Nanobody mutants against D-lactate dehydrogenase

The target was a bacterial fermentative D-lactate dehydrogenase.

Target sequence, possibly a single domain of the enzyme: MRITLFSSKTYDRDSFLAANRPHGFELHFLEARLDPDTATLAAGAEVVCPFVNDVLSAPVLEKLAAGGTRLIALRSAGYNHVDLACAQRLGLPVVRVPAYSPHAVAEHTVALILGKGDRFIFRTSS

Starting nanobody, numbered sequentially along the chain: DVQLQASGGGSVQAGGSLRLSCVASQNISTFIGMGWYRQVPGSQRERVALIVDDQTFYAGSVEGRFTISRDNAKNSIYLQMNNLKPEDSAVYYCRAVKGGAYWGQGTQVTVSS

Modelled complex:
């Protein structure tokens, strides 16, 4: 299972590598912002972790869905940058995890693998 | 709404080949992307091969053996599956994205050793 981070920093890399150790997911760290042009870089990743500067407009979400994304795990407290109606139409669950909670990303990824990640449009995680 | 009809499944011995077809009810040149997924009983559907824009992407387990292609004139995508292995046995589904996500009916692929 591949997890791709956009707008990643060194702290994100260190934190996610540590949290991933017991899971062994493939981590892909991109410094680029997520936009309609960069969305295809996530193709083949089941989980995408954007940051607050990344805009998840309908064109972005459609490309992520077409590229096989099954979960969007926000590295931000806010979600105003996400077109939630579009995510719902695409069957893309969106969860909110603070940037410091790579373990919450791992939990949702495991739920997805086990088939317990029912279609959900929005969930909060702290 | 987009309707998708998958076909071309069947039984084959290991090392053999199959070609899957998926026909769409609309002009696929307007789609954001299309692709093939597969599912074994008790598991989630997993990505096999995708076309997003004009770029193709493959799961590592099938890279070099499977080829996805698109024919806009026939409103179809295909999956050429070569050097099939028993672990490729699954129900194969096509999927399209245009404003939403749409799934075809599955087609069974069974690979015997």
């Amino acid at each position: 299972m591949r997890i791709t981070l956009f707008s990643s920093k060194t702290y994100d890399r260190d934190s996610f590598l540590a949290a991933n150790r017991p899971h062994g997911f493939e981590l892909h760290f991109l410094e680029a912002r997520l936009d309609p042009d960069t969305a295809t870089l996530a193709a083949g990743a089941e989980v995408v972790c954007p940051f607050v500067n990344d805009v998840l407009s309908a064109p972005v979400l459609e490309k992520l869905a077409a590229g096989g994304t099954r979960l969007i795990a926000l590295r931000s407290a806010g979600y105003n940058h996400v077109d939630l109606a579009c995510a719902q139409r695409l069957g893309l669950p969106v969860v909110r995890v603070p940037a410091y909670s790579p373990h919450a990303v791992a939990e949702h990824t495991v739920a997805l693998i086990l088939g317990k990640g029912d279609r959900f449009i929005f969930r909060t995680s702290s | 709404d987009v309707q998708l009809q998958a076909s071309g499944g069947g039984s084959v011995q290991a090392g053999g080949s199959l070609r899957l077809s998926c026909v769409a009810s609309q002009n696929i040149s307007t789609f954001i992307g299309m692709g093939w997924y597969r599912q074994v009983p008790g598991s989630q559907r997993e990505r096999v091969a995708l076309i997003v824009d004009d770029q193709t992407f493959y799961a590592g387990s099938v890279e070099g053996r499977f080829t996805i292609s698109r024919d806009n004139a026939k409103n179809s995508i295909y999956l050429q599956m070569n050097n099939l292995k028993p672990e490729d046995s699954a129900v194969y589904y096509c999927r399209a994205v245009k404003g939403g996500a749409y799934w075809g009916q599955g087609t069974q692929v069974t690979v015997s050793s």

Nothing was measured at the bench, and all structures and effects on binding were predicted by a model.

The first mutant had tyrosine in place of Phe57, in the binder's CDR2. Under this mutation, predicted binding was better. Both rings rested against Ala43 in a target loop, so the contacts did not explain the benefit of the added hydroxyl. The Tyr57 mutant became the baseline, the design on which further mutations were made and against which they were judged.

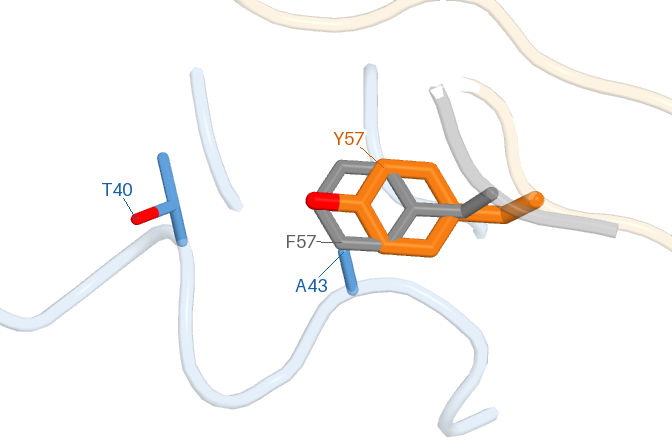
Tyrosine (orange) in place of Phe57 (gray), with target residues Thr40 and Ala43 in blue. Only one of the repeated predictions is pictured each time, with dashes for its possible hydrogen bonds; some don't hold up in repeat predictions, and the text doesn't count them.

The next mutant combined phenylalanine in place of Leu50 with asparagine in place of Tyr57, both in CDR2. As far as predicted binding went, the pair was highly detrimental. Leu50 had lain against target Gly67, whereas Phe50 also spread over target Ala43 and Gly44, which Asn57 only grazed. Elsewhere, binder Arg45 gained a backbone hydrogen bond to target Arg70 and binder Asp53 met target Thr40, but binder Val97 lost target Ala65. The larger ring may have shifted the fit, though neither mutation was isolated. Neither was kept.

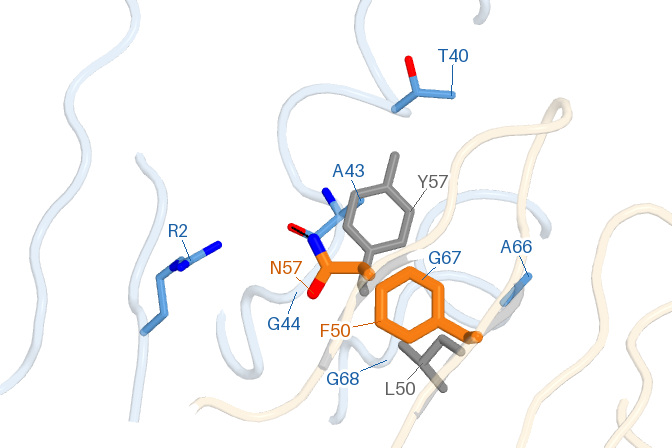
Phenylalanine in place of Leu50 and asparagine in place of Tyr57, with target residues including Ala43, Gly44 and Gly67.

In the mutant with histidine in place of Val97, in CDR3, predicted recognition of the target was much poorer. Valine had nestled against Glu62, Ala65 and Ala66 on a target helix, and with histidine the binder could not be placed reliably. A larger, polar ring probably fitted badly against the two alanine methyl groups. Val97 stayed.

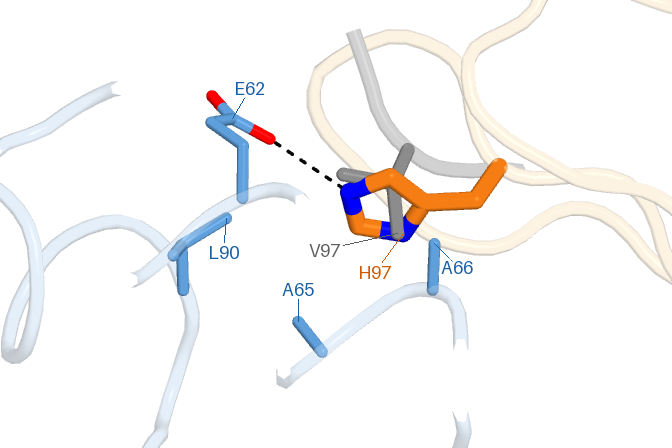
Histidine in place of Val97, with target Glu62, Ala65, Ala66 and Leu90.

Also in CDR3, glutamate in place of Arg95 sharply lowered predicted binding. Arginine had made a hydrogen bond to the backbone of target Ala65, while the mutant gave no dependable model of the complex. Glutamate is shorter, opposite in charge and unable to donate a hydrogen bond to a backbone carbonyl, any of which could have mattered. The baseline was unchanged.

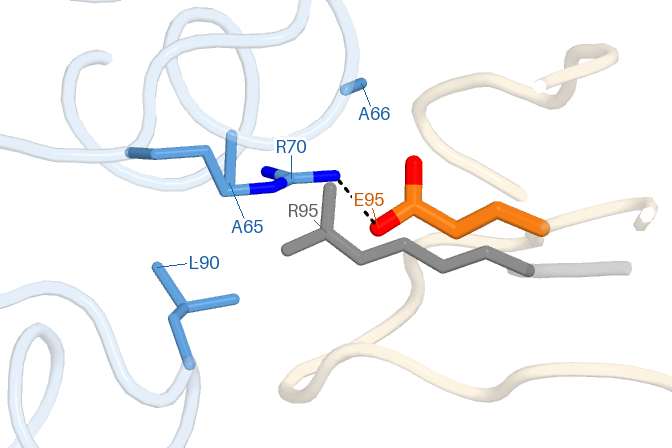
Glutamate in place of Arg95, with target Ala65, Ala66, Arg70 and Leu90.

With valine in place of Ile32, in CDR1, predicted binding was essentially unaffected. Both side chains leaned on Glu62 and Lys63 of the target helix, which suggested that the extra carbon of isoleucine contributed little. The baseline kept Ile32.

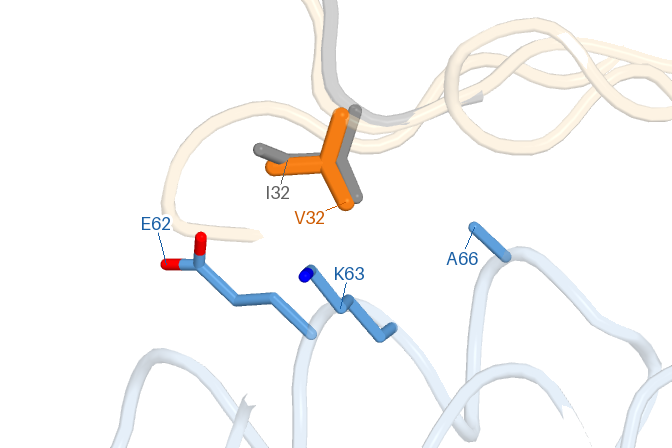
Valine in place of Ile32, with target Glu62, Lys63 and Ala66.

Glycine in place of Arg95, in CDR3, was strongly detrimental to modelled binding. The hydrogen bond to the backbone of target Ala65 disappeared, Gly95 made no lasting contact, and the binder sat on the target differently. The arginine side chain may therefore have helped set the binder's orientation, although glycine could also have loosened the loop. The mutation was dropped.

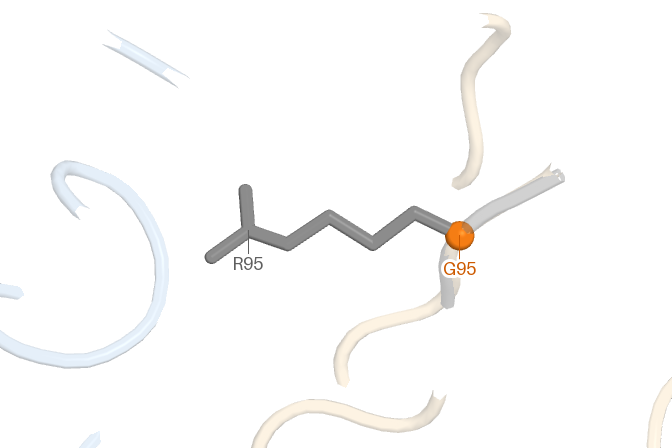
Glycine in place of Arg95, with the old binder laid onto the mutant's pose and no target residue near enough to draw.

In the mutant with phenylalanine in place of Gly33 (CDR1) and arginine in place of Ala101 (CDR3), predicted recognition was far poorer. Gly33 had just brushed target Ala66, and Ala101 had sat against target Leu90. No trustworthy arrangement emerged for the mutant. A ring may have lacked room so close to the helix, or arginine may have been repelled by target Arg89, but the two effects could not be separated. Both mutations were discarded.

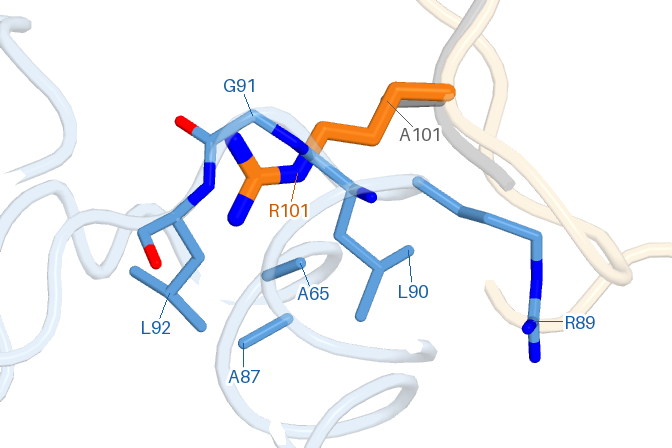
Arginine in place of Ala101, laid onto the baseline's pose, with target residues including Ala65, Arg89 and Leu90.

Back in CDR2, tyrosine in place of Leu50 greatly lowered predicted binding. Leucine had covered Gly67 in a target loop, and with tyrosine the binder's position became uncertain. A glycine presents little more than backbone, so there was probably no pocket to receive a ring, a reading consistent with the earlier mutant containing Phe50. The baseline stood.

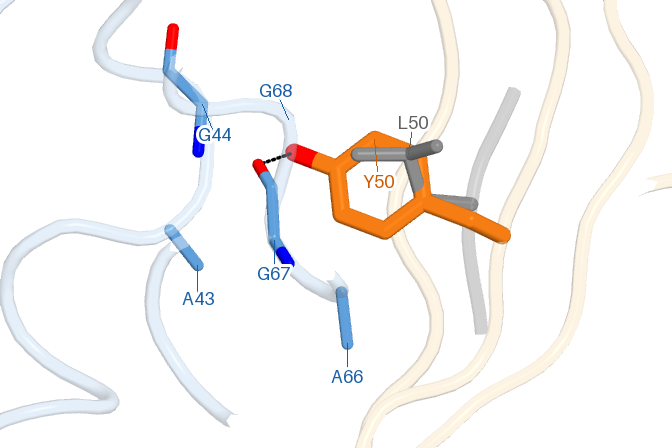
Tyrosine in place of Leu50, with target Ala43, Gly44, Ala66, Gly67 and Gly68.

With aspartate in place of Gly99, in CDR3, computed binding was worse. The glycine backbone had formed hydrogen bonds to target Glu62 and Arg89, and aspartate preserved only the bond to Arg89. Its negative charge may have pushed the target glutamate away, or its side chain may have restricted the shape of the loop. Gly99 was retained.

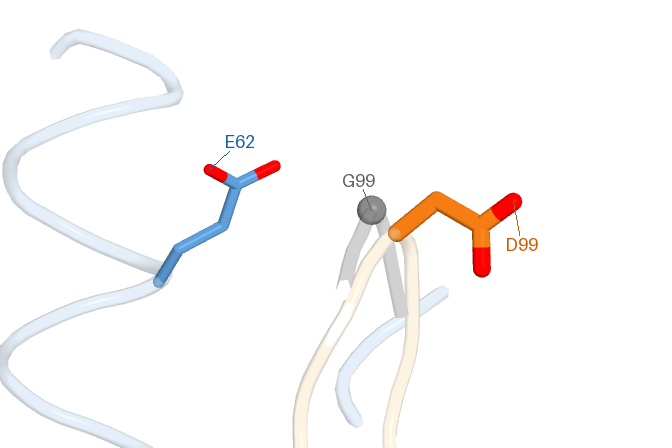
Aspartate in place of Gly99, with target Glu62.

Glutamate in place of Asp53 (CDR2) was then paired with alanine in place of Arg95 (CDR3). For predicted binding, the combination was severely detrimental. Asp53 had formed a salt bridge with target Lys63, and Arg95 its hydrogen bond to target Ala65, but the mutant's contacts could not be assigned with confidence. Judging by the earlier single mutants, losing Arg95 could have been enough, so little was learned about Glu53. Neither mutation was carried forward.

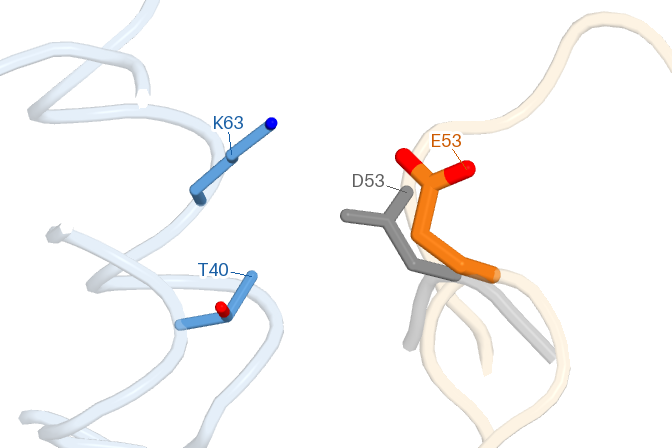
Glutamate in place of Asp53, laid onto the baseline's pose, with target Thr40 and Lys63.

In the CDR2 mutant with glutamate in place of Asp53 and aspartate in place of Tyr57, modelled recognition was much poorer. The baseline residues had engaged target Lys63 and Ala43 respectively, and the mutant had no well-defined binding position. Glutamate keeps the charge of aspartate but holds it farther out, which might have spoiled the salt bridge, though this mutant could not show which mutation was responsible. The baseline remained as it was.

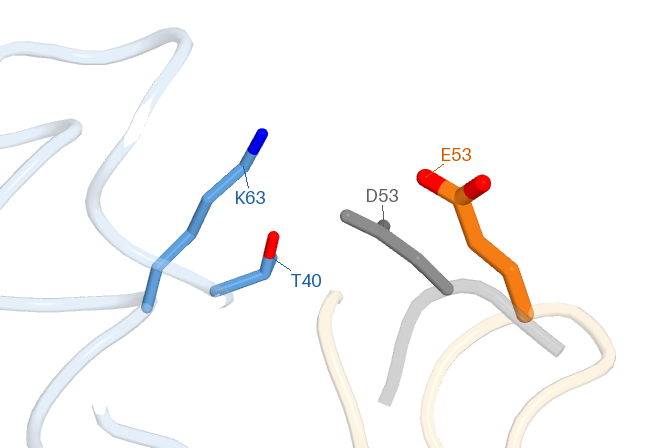
Target Thr40 and Lys63 beside glutamate in place of binder Asp53, with the mutant laid onto the baseline's pose.

In the same loop, valine in place of Leu50 raised predicted binding. Valine lay against target Gly67 just as leucine had, so the contacts alone did not account for the gain. Taken with the phenylalanine and tyrosine mutants, the result suggested that a compact side chain let the binder settle more comfortably against this target loop. Val50 joined Tyr57 in the new baseline.

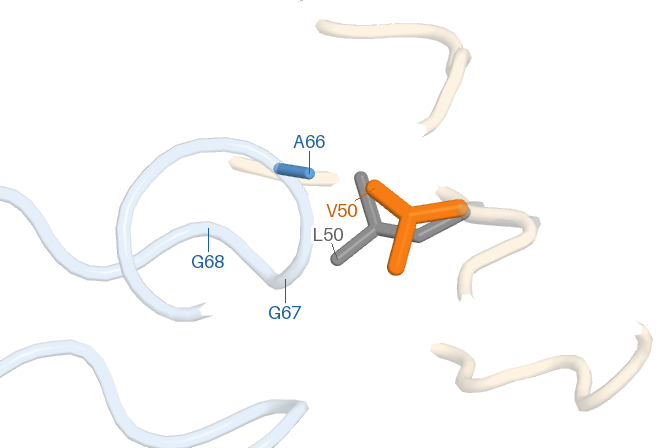
Valine in place of Leu50, with target Ala66, Gly67 and Gly68.

With phenylalanine in place of Gly33 (CDR1) and threonine in place of Asp53 (CDR2), predicted binding was far worse. The slight contact of Gly33 with target Ala66 and the salt bridge from Asp53 to target Lys63 gave way to a complex too uncertain to interpret. Threonine has no charge to offer the lysine, and phenylalanine may have crowded the helix, so either or both could have been at fault. The pair was set aside.

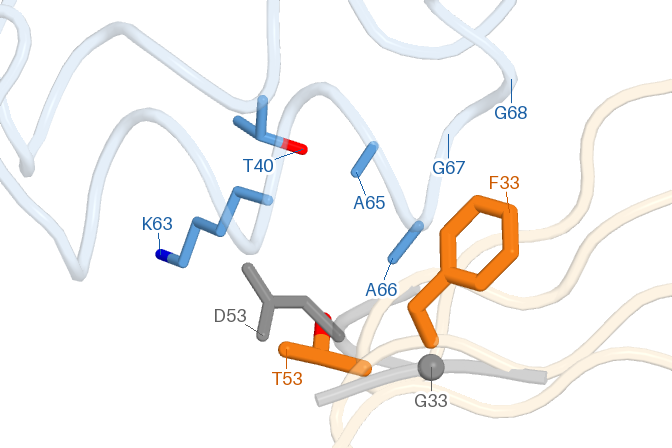
Threonine in place of Asp53 and phenylalanine in place of Gly33, laid onto the baseline's pose, with target residues including Thr40, Lys63 and Ala66.

Arginine in place of Gly100, in CDR3, was about neutral as far as predicted binding went. Glycine had only skimmed target Arg89 and Leu90, whereas the new side chain lay along Arg89. Any benefit from the fuller contact may have been offset by bringing positive charges together. The baseline kept Gly100.

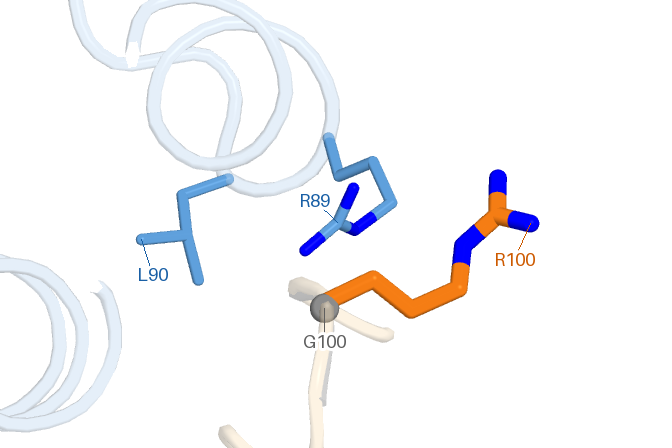
Arginine in place of Gly100, with target Arg89 and Leu90.

In the mutant with aspartate in place of Gly33, in CDR1, computed recognition was much poorer. Glycine had made only glancing contact with target Ala66, yet without it the binder found no reliable placement. This mutation was tested alone, so the position evidently mattered. Aspartate and phenylalanine are chemically very different, and the simplest inference covering both was a lack of room for their side chains. Gly33 stayed.

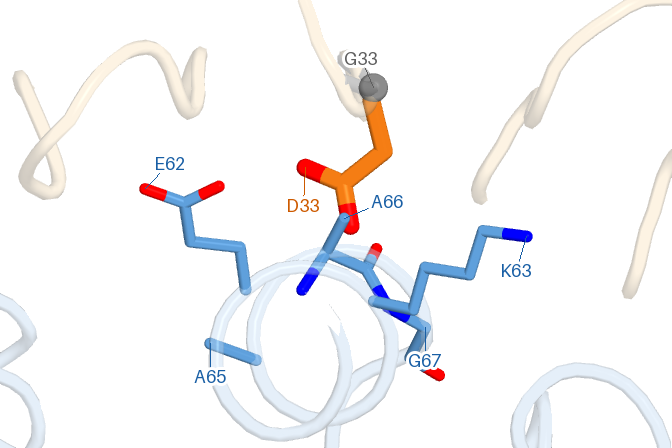
Aspartate in place of Gly33, laid onto the baseline's pose, with target Glu62, Lys63, Ala65, Ala66 and Gly67.

In CDR3, serine in place of Ala101 kept predicted binding roughly steady. Serine touched target Leu90 as alanine had, and its small hydroxyl was apparently tolerated without adding anything useful. The mutation was not adopted.

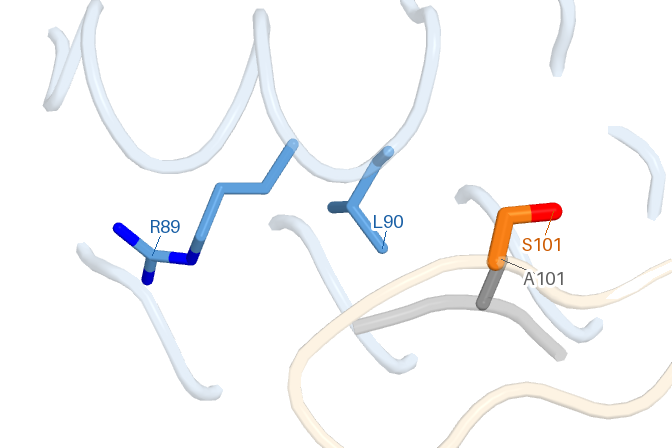
Serine in place of Ala101, with target Arg89 and Leu90.

With tyrosine in place of Ile32 (CDR1) and aspartate in place of Tyr57 (CDR2), predicted binding was better. Tyr32 kept the contacts with target Glu62 and Lys63 and reached along the helix to Pro59, whose ring is a natural partner for an aromatic side chain. Asp57 still met target Ala43, added Gly44, and formed a salt bridge with Arg2 on a target strand. Binder Arg47 gained a salt bridge with target Glu46 but also came near the like charge of target Arg2. Binder Val52 picked up target Thr40, while binder Ala101 lost target Leu90.

Broader coverage of the helix and the new charge pairs could both have helped, and neither mutation could be credited alone. Since Asp57 was accommodated here, Glu53 became the likelier cause of the loss when those two were combined. Both Tyr32 and Asp57 were kept.

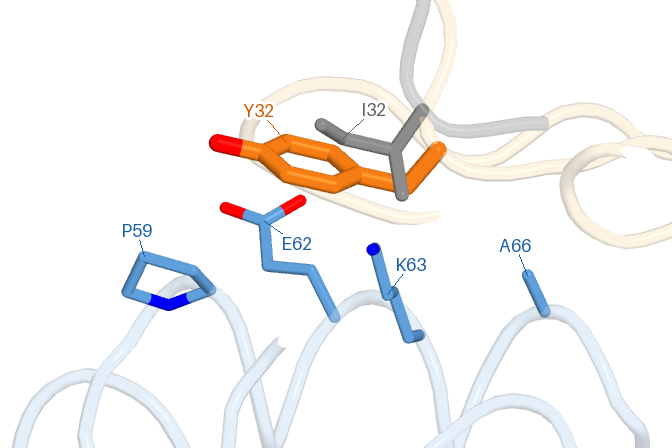
Tyrosine in place of Ile32, with target Pro59, Glu62, Lys63 and Ala66.

That mutant was the best design overall, with a confidently modelled interface and far better predicted binding than the starting nanobody. It carried tyrosine in place of Ile32, valine in place of Leu50 and aspartate in place of the original Phe57.

Final sequence: DVQLQASGGGSVQAGGSLRLSCVASQNISTFYGMGWYRQVPGSQRERVAVIVDDQTDYAGSVEGRFTISRDNAKNSIYLQMNNLKPEDSAVYYCRAVKGGAYWGQGTQVTVSS

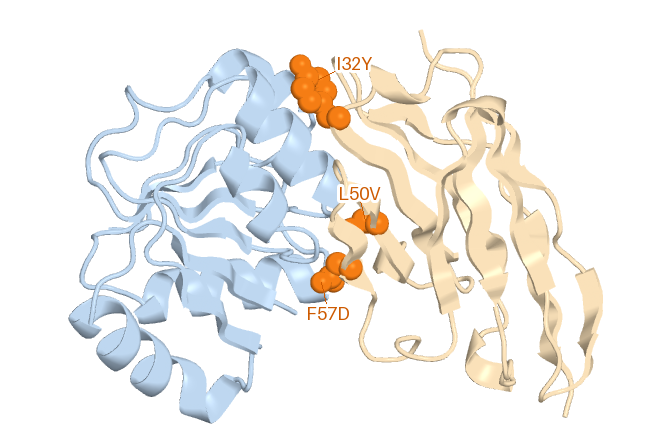
The whole final complex, with the target in pale blue, the binder in pale orange and the side chains that differ from the start as orange spheres.

The predictions favored a binder that fitted closely against the target helix from Pro59 to Gly67. On the binder, this meant arginine at 95 to bond with the backbone of target Ala65, compact hydrophobic side chains such as valine at 50 and 97, and glycine at 33 and 99. Aspartate at 53 paired with target Lys63, and every mutant lacking it fared badly, although it was never changed alone. Position 32 was more permissive, accepting isoleucine, valine or, alongside Asp57, tyrosine.

Beside target Ala43 and Gly44, the predictions favored tyrosine over phenylalanine at binder position 57, and favored still more an aspartate reaching target Arg2 when Tyr32 was also present. The binder's framework residues Gln44 and Arg47 supplied hydrogen bonds to target Arg70 and Gly44 respectively, and binder Val52 lay against the helix, but these positions were never varied. The mutations tried at binder positions 100 and 101 made little difference. The changes to avoid, by these predictions, were an aromatic ring at 50, histidine at 97, a bulky or charged residue at 33, aspartate at 99 and the loss of Arg95.